# Designing a minibinder for a Ferrimonas cysteine hydrolase

Our target is a cysteine hydrolase from Ferrimonas.

Target sequence: MQALMIIDMQNDFVDRQGKARVTQAEHTVTAIRQLLQYWRDQHWPIIHVVRSHSADGSDSERFRRHAPVCVEGSWGAQPFPLLEPIDNEKVIIKRRFSAFFETDLNQWLNEDKIDHIVVTGTQLPNCIRGTVADALYRDLRVTVVTDACSANSSVIAEANLFDMESMGAQLAHSNNLVDTESVAKRATSPMVQ

Starting binder: MKEIKKKLKKILDKAFEEFLEIRDDFEDSPDSKNPEIDKIFDEIKKIFLKAMKIYDEIFVNKQ

Folding the sequences together gives this model.
Amino acid sequence: MQALMIIDMQNDFVDRQGKARVTQAEHTVTAIRQLLQYWRDQHWPIIHVVRSHSADGSDSERFRRHAPVCVEGSWGAQPFPLLEPIDNEKVIIKRRFSAFFETDLNQWLNEDKIDHIVVTGTQLPNCIRGTVADALYRDLRVTVVTDACSANSSVIAEANLFDMESMGAQLAHSNNLVDTESVAKRATSPMVQ
Amino acid sequence: MKEIKKKLKKILDKAFEEFLEIRDDFEDSPDSKNPEIDKIFDEIKKIFLKAMKIYDEIFVNKQ
């Protein structure tokens, strides 16, 4: 069973007024919205991965302790508009790059018999890379959605996508995931018409 | 109606994407220091996000 994973699409990372804005993150919103609507229509699992930190920095990474991001209760911690979780969608709260690190994510995936994650969000070189690596260590199938993941530049994005593919992740474009017939064709071979 | 819904979503998404490109060009300009001009882009973004949310409420979240 395949779950859609939306990583760190919060105002601090996505909005241009965010404390840790990722330059390309806003440009992924329409692709993520399309996937989110499709997964909801299919009643497939959806996982929102969010950062939440105390204002005093006590649970932040060493390099962020003096300037925490996604402070609990702040506008910066809120999901970017159009991407808000709804009832029956999973919310994983993390305090480090990987969504698996000190969270219940692995347990939840096993309980729901999820063996494939479809990864969207930000940022390719850190939160996405760490999560993808941990998922691959657990023998999960991983698809990284190229137009629904972002970095601070195309050069950074391309390098990280190349590396994650060489580690065993599959790459896909959002348009090829929102049609059951298109998904089946990609699993066997591309169709040329 | 199905055809109209599809075309409207496509126009909204395309217009939002084009708006973001224009705003990125503005951010690289000297005018980005003018708070009145900067405010125009913030307000237009709010209008797009609101319109897209209304579209979803009417056409996606209803059976």

Every structure and binding outcome here is a computer prediction, not a laboratory measurement.

## Contacts with the target's helix and the Glu84 loop

We begin with Val60 to Tyr, in the binder's second helix, where the valine rests against the target's Gln37. Computed binding stays about the same. The tyrosine keeps that contact and also reaches the target's Asp41, but the extra reach seems to add little. The starting binder remains our working design, the one we build on and compare against.

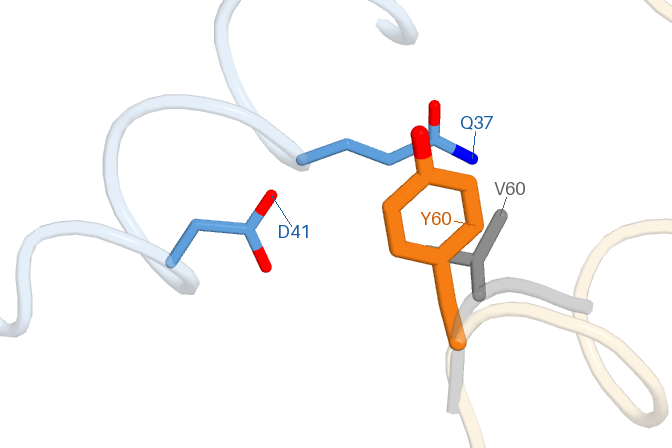
Val60 to Tyr beside the target's Gln37 and Asp41, with the old side chain in gray, the new one in orange and target residues in blue. The close-ups each come from a single predicted structure, whose polar contacts are dashed; a bond that most other predictions lack is treated as absent in the text.

On the binder's first helix, Phe16 lies against the target's Thr30. Change Phe16 to Val, and computed binding goes down. Valine hardly reaches Thr30, and among other shifts, the binder's Glu17 loses its hydrogen bond to that threonine. The short side chain probably cannot fill the space the ring occupies.

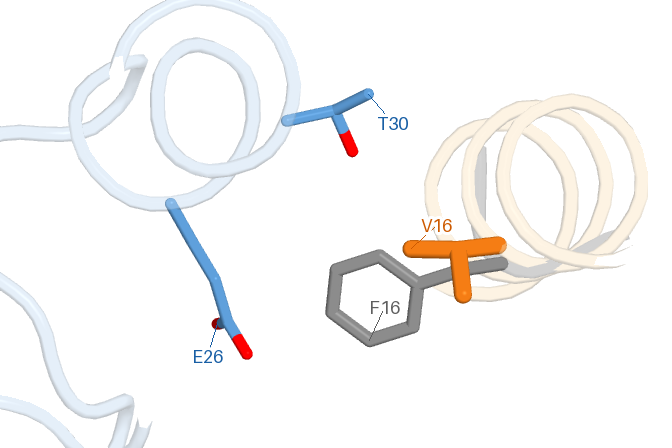
Phe16 to Val, with the target's Glu26 and Thr30.

What about Lys53 to Ala, where the lysine forms a salt bridge with the target's Glu84? The prediction hardly moves. Alanine gives up the bridge and only grazes the target's Leu82, which suggests that this charge pair is worth little, as is common when water competes for both partners. Lys53 stays.

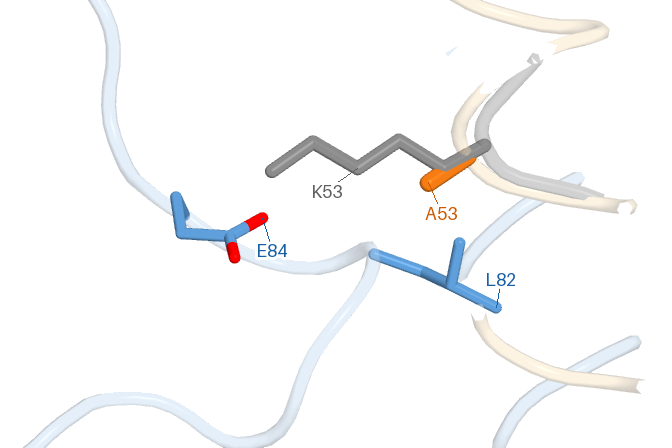
Lys53 to Ala, near the target's Leu82 and Glu84.

## The charged patch around Glu26

Now consider Lys45 to His. This lysine, on the second helix, makes salt bridges with the target's Asp15 and Glu26. Computed binding goes up, and the variant becomes our working design. Histidine trades those bridges for a hydrogen bond and close packing with Glu26. Elsewhere, the binder's Phe16 gains contact with Glu26, while its Asp56 loses a hydrogen bond to the target's Gln37. A compact polar ring may fit here better than a long, flexible charge.

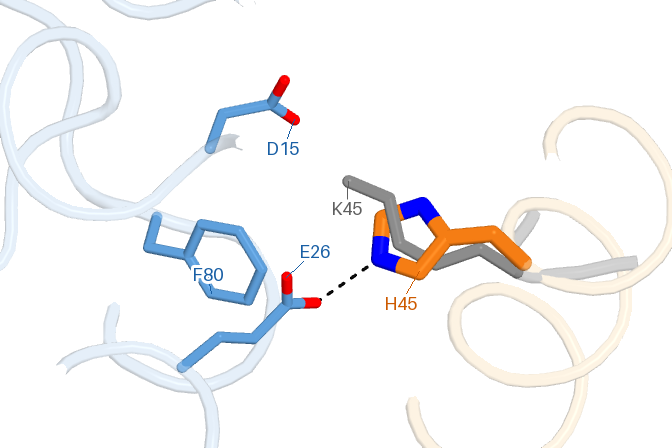
Lys45 to His, among the target's Asp15, Glu26 and Phe80.

The binder's Arg23 has mixed surroundings: it pairs with the target's Glu26, yet leans on Arg16 and sits near Arg21, both positive like itself. Reversing its charge, Arg23 to Glu, is expected to hurt. The glutamate does form a salt bridge with Arg16, but it also puts a negative charge beside Glu26. Turning that attraction into repulsion apparently costs more than the new bridge returns.

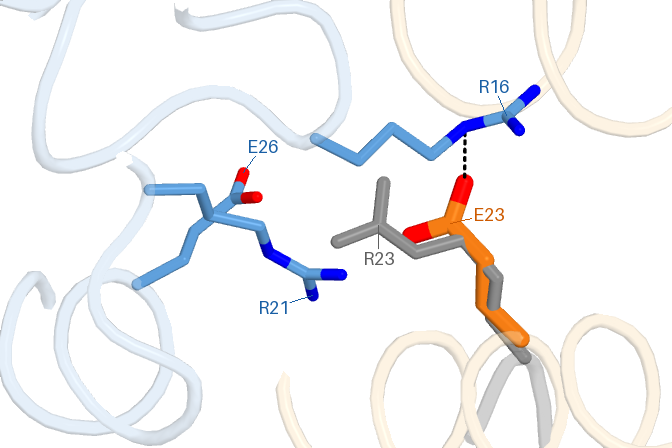
Arg23 to Glu, with the target's Arg16, Arg21 and Glu26.

## Around Thr30

Next is Asp13 to Asn, at an aspartate that touches the target's Thr30 and forms a salt bridge with its Arg33. We see no real change in computed binding, so Asp13 stays. Asparagine still meets Thr30 and holds Arg33 through a hydrogen bond, while the binder's Lys9 and Asp56 gain hydrogen bonds to the target's Gln37. These may offset the lost charge pair.

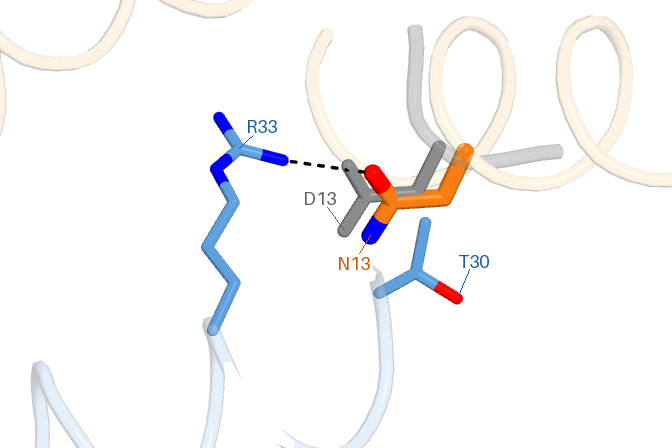
Asp13 to Asn, beside the target's Thr30 and Arg33.

One helical turn along, Glu17 to Lys replaces a side chain that both lies against the target's Thr30 and hydrogen-bonds to it. Computed binding holds level, and we keep the glutamate. Lysine preserves the packing without the hydrogen bond, so that bond seems dispensable.

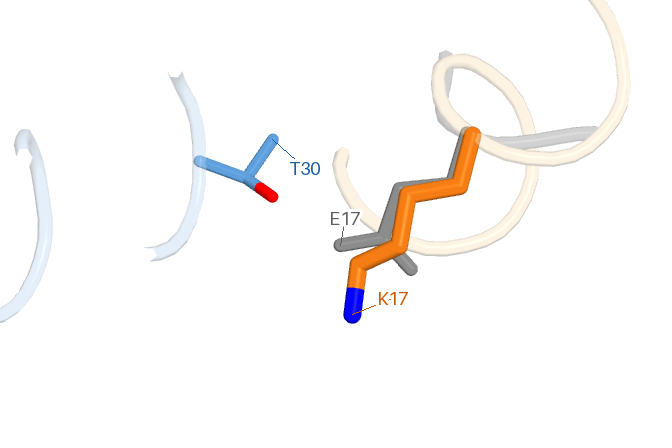
Glu17 to Lys, next to the target's Thr30.

In the working design, the binder's Phe16 now touches both Glu26 and Thr30 of the target. With Phe16 to Leu, computed binding goes down sharply. Leucine retains Thr30 but loses Glu26, and the binder's His45 no longer nestles against Glu26 either. Taken with the valine variant, this suggests that being hydrophobic is not enough here: the ring's size and flat shape probably matter.

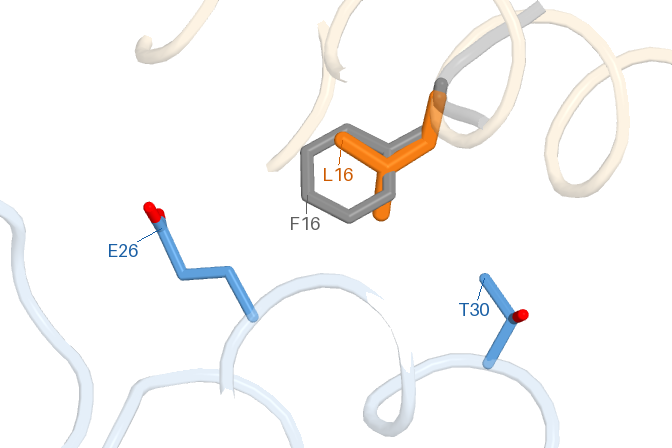
Phe16 to Leu, with the target's Glu26 and Thr30.

## The hydrophobic loop and nearby Arg33

Leu49 to Asp takes us to the second helix, where the leucine sits against the target's Phe80, Pro81 and Leu82. This replacement is expected to hurt badly. The binder can no longer be placed reliably on the target, so we have no new contacts to read. A likely cause is the cost of pulling a charged group out of water and onto a nonpolar surface.

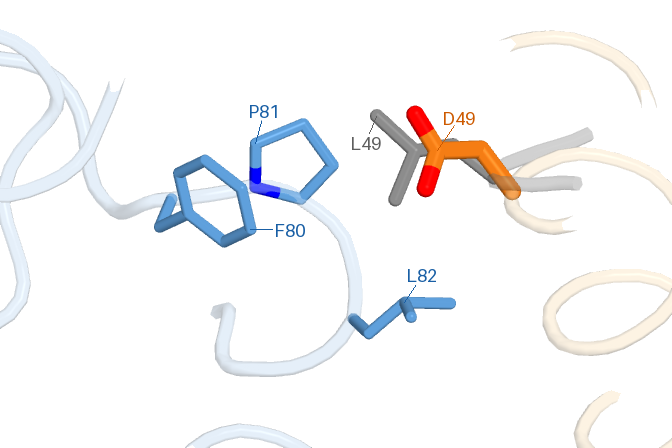
Leu49 to Asp, with the target's Phe80, Pro81 and Leu82.

Then comes Lys9 to Asn, on the first helix, where the lysine holds its positive charge close to the target's Arg33. Up goes computed binding, and Asn9 joins His45 in the working design. The asparagine hydrogen-bonds to the target's Arg33 and Gln37, so the gain plausibly comes from exchanging repulsion for polar partners.

Other binder residues adjust too. Asp13 gains a hydrogen bond to the target's Gln34, Asp56 recovers its bond to Gln37, and Val60 meets the target's Arg40, although Phe16 loses its contact with the target's Glu26.

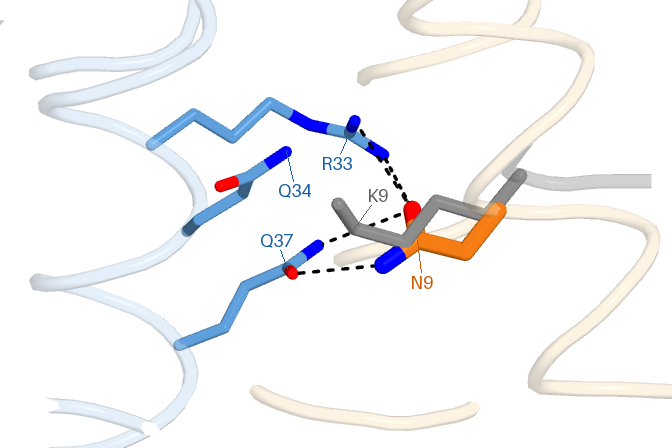
Lys9 to Asn, facing the target's Arg33, Gln34 and Gln37.

Back at the leucine that covers the target's Phe80, Pro81 and Leu82, we try Leu49 to Ala. Computed binding drops steeply. Alanine only brushes Pro81 and Leu82. Since this variant adds no charge, losing nonpolar bulk appears to be damaging in itself.

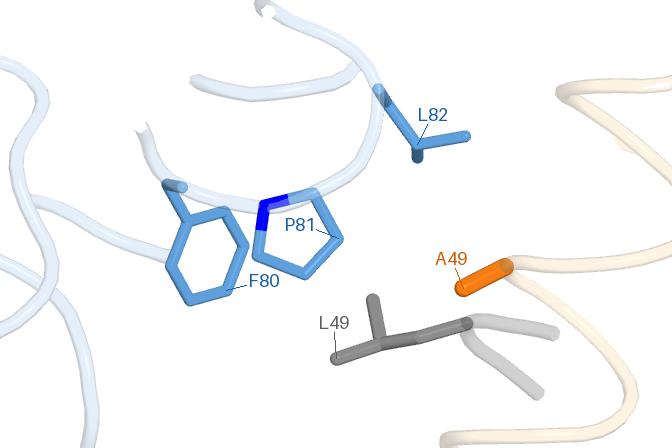
Leu49 to Ala, at the target's Phe80, Pro81 and Leu82.

And Leu49 to Val, facing that same loop? This time computed binding is essentially unchanged, and the working design keeps leucine. Valine loses Phe80 but stays in good contact with Pro81 and Leu82. Across these variants, covering that pair with a nonpolar side chain seems to be what counts.

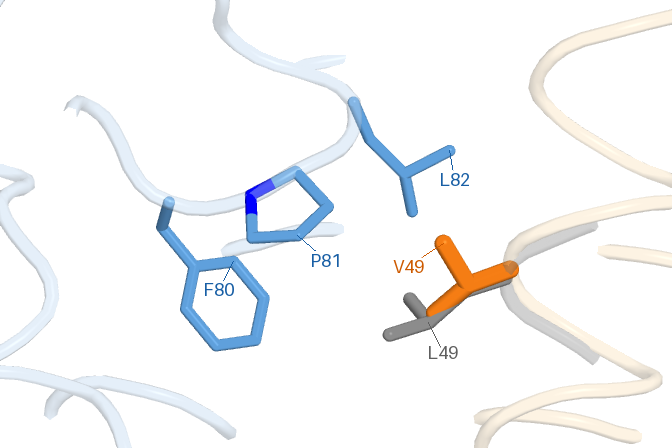
Leu49 to Val, at the target's Phe80, Pro81 and Leu82.

## Aspartates facing the target's arginines

The binder's Asp13 now touches the target's Thr30, bridges to Arg33 and hydrogen-bonds to Gln34. Asp13 to Thr is expected neither to help nor to hurt, and is not carried forward. Threonine lets go of Gln34, but keeps Thr30 and makes a hydrogen bond to Arg33. As with asparagine, a neutral polar group seems sufficient here.

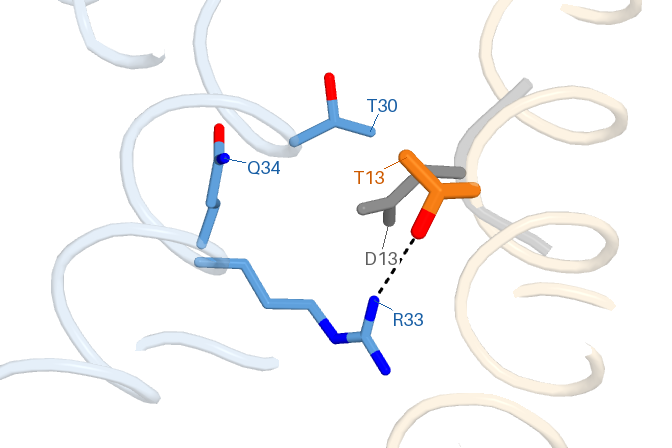
Asp13 to Thr, with the target's Thr30, Arg33 and Gln34.

On the second helix, Asp56 to Gly replaces another salt bridge partner of the target's Arg33, one that also hydrogen-bonds to its Gln37. The result is a large fall in computed binding. Glycine makes only slight contact with Arg33. The binder's Asn9 also loses its bond to Gln37, and its Val60 and Asn61 lose the target's Arg40.

New contacts, including a backbone hydrogen bond between the binder's Met52 and Arg33, do not compensate. The missing polar network is a likely cause, though glycine may also loosen the helix, and this variant cannot separate the two.

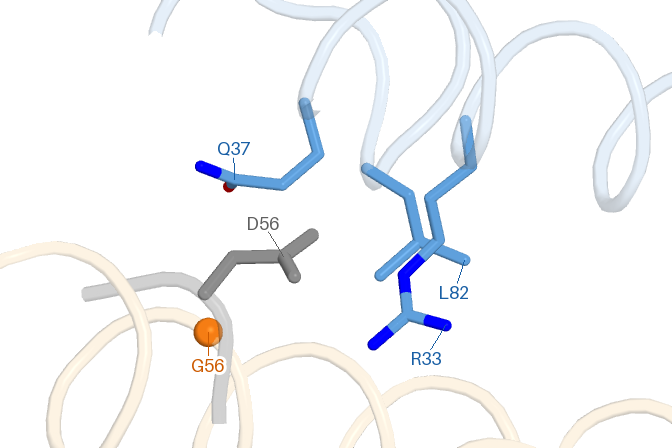
Asp56 to Gly, near the target's Arg33, Gln37 and Leu82.

Asp38 to Glu lengthens a side chain that forms a salt bridge with the target's Arg16. Computed binding is much as before, so Asp38 stays. Glutamate makes the same bridge, suggesting that this pairing tolerates either length.

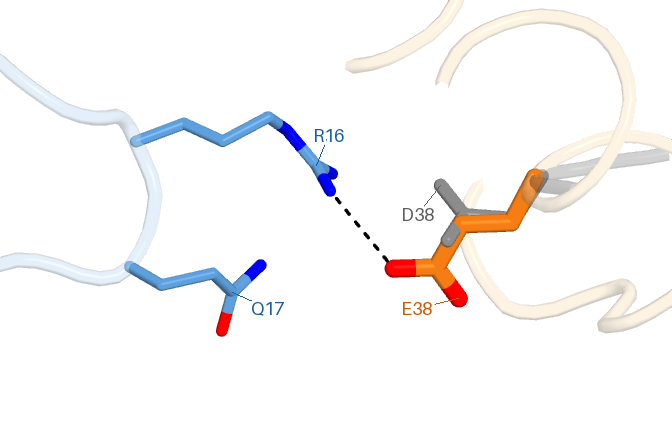
Asp38 to Glu, beside the target's Arg16 and Gln17.

## The interface as a whole

The best design carries two replacements, Lys45 to His and Lys9 to Asn, and its computed binding is far better than the starting binder's. Its interface is predicted with confidence.

Final binder: MKEIKKKLNKILDKAFEEFLEIRDDFEDSPDSKNPEIDKIFDEIHKIFLKAMKIYDEIFVNKQ

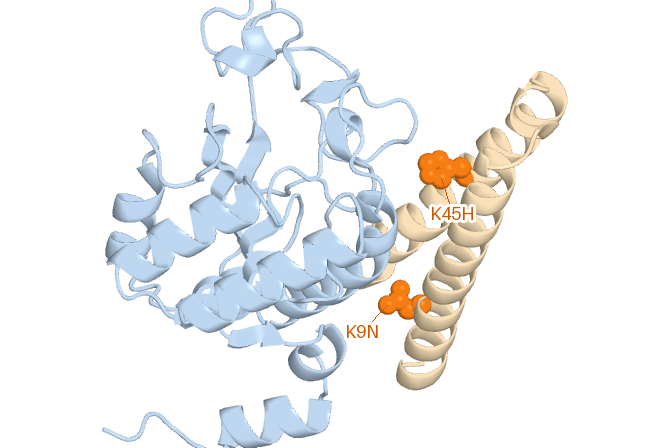
The final complex, with the target in pale blue, the binder in pale orange, and the side chains of Asn9 and His45 as orange spheres.

So what does this target want? The predictions favor a nonpolar side chain at binder position 49, leucine or valine, covering the target's Pro81 and Leu82. They favor Asn9 and Asp56 facing the target's Arg33 and Gln37, and His45 and Arg23 facing its Glu26. They also prefer phenylalanine at position 16, although that ring is not among the clear contacts in the final model, so packing against the target may not be the whole explanation.

Binder positions 13, 17, 38, 53 and 60 tolerate the replacements tried. What the predictions advise against is lysine at 9 or 45, an acid at 23 or 49, alanine at 49, a smaller aliphatic side chain at 16, and glycine at 56.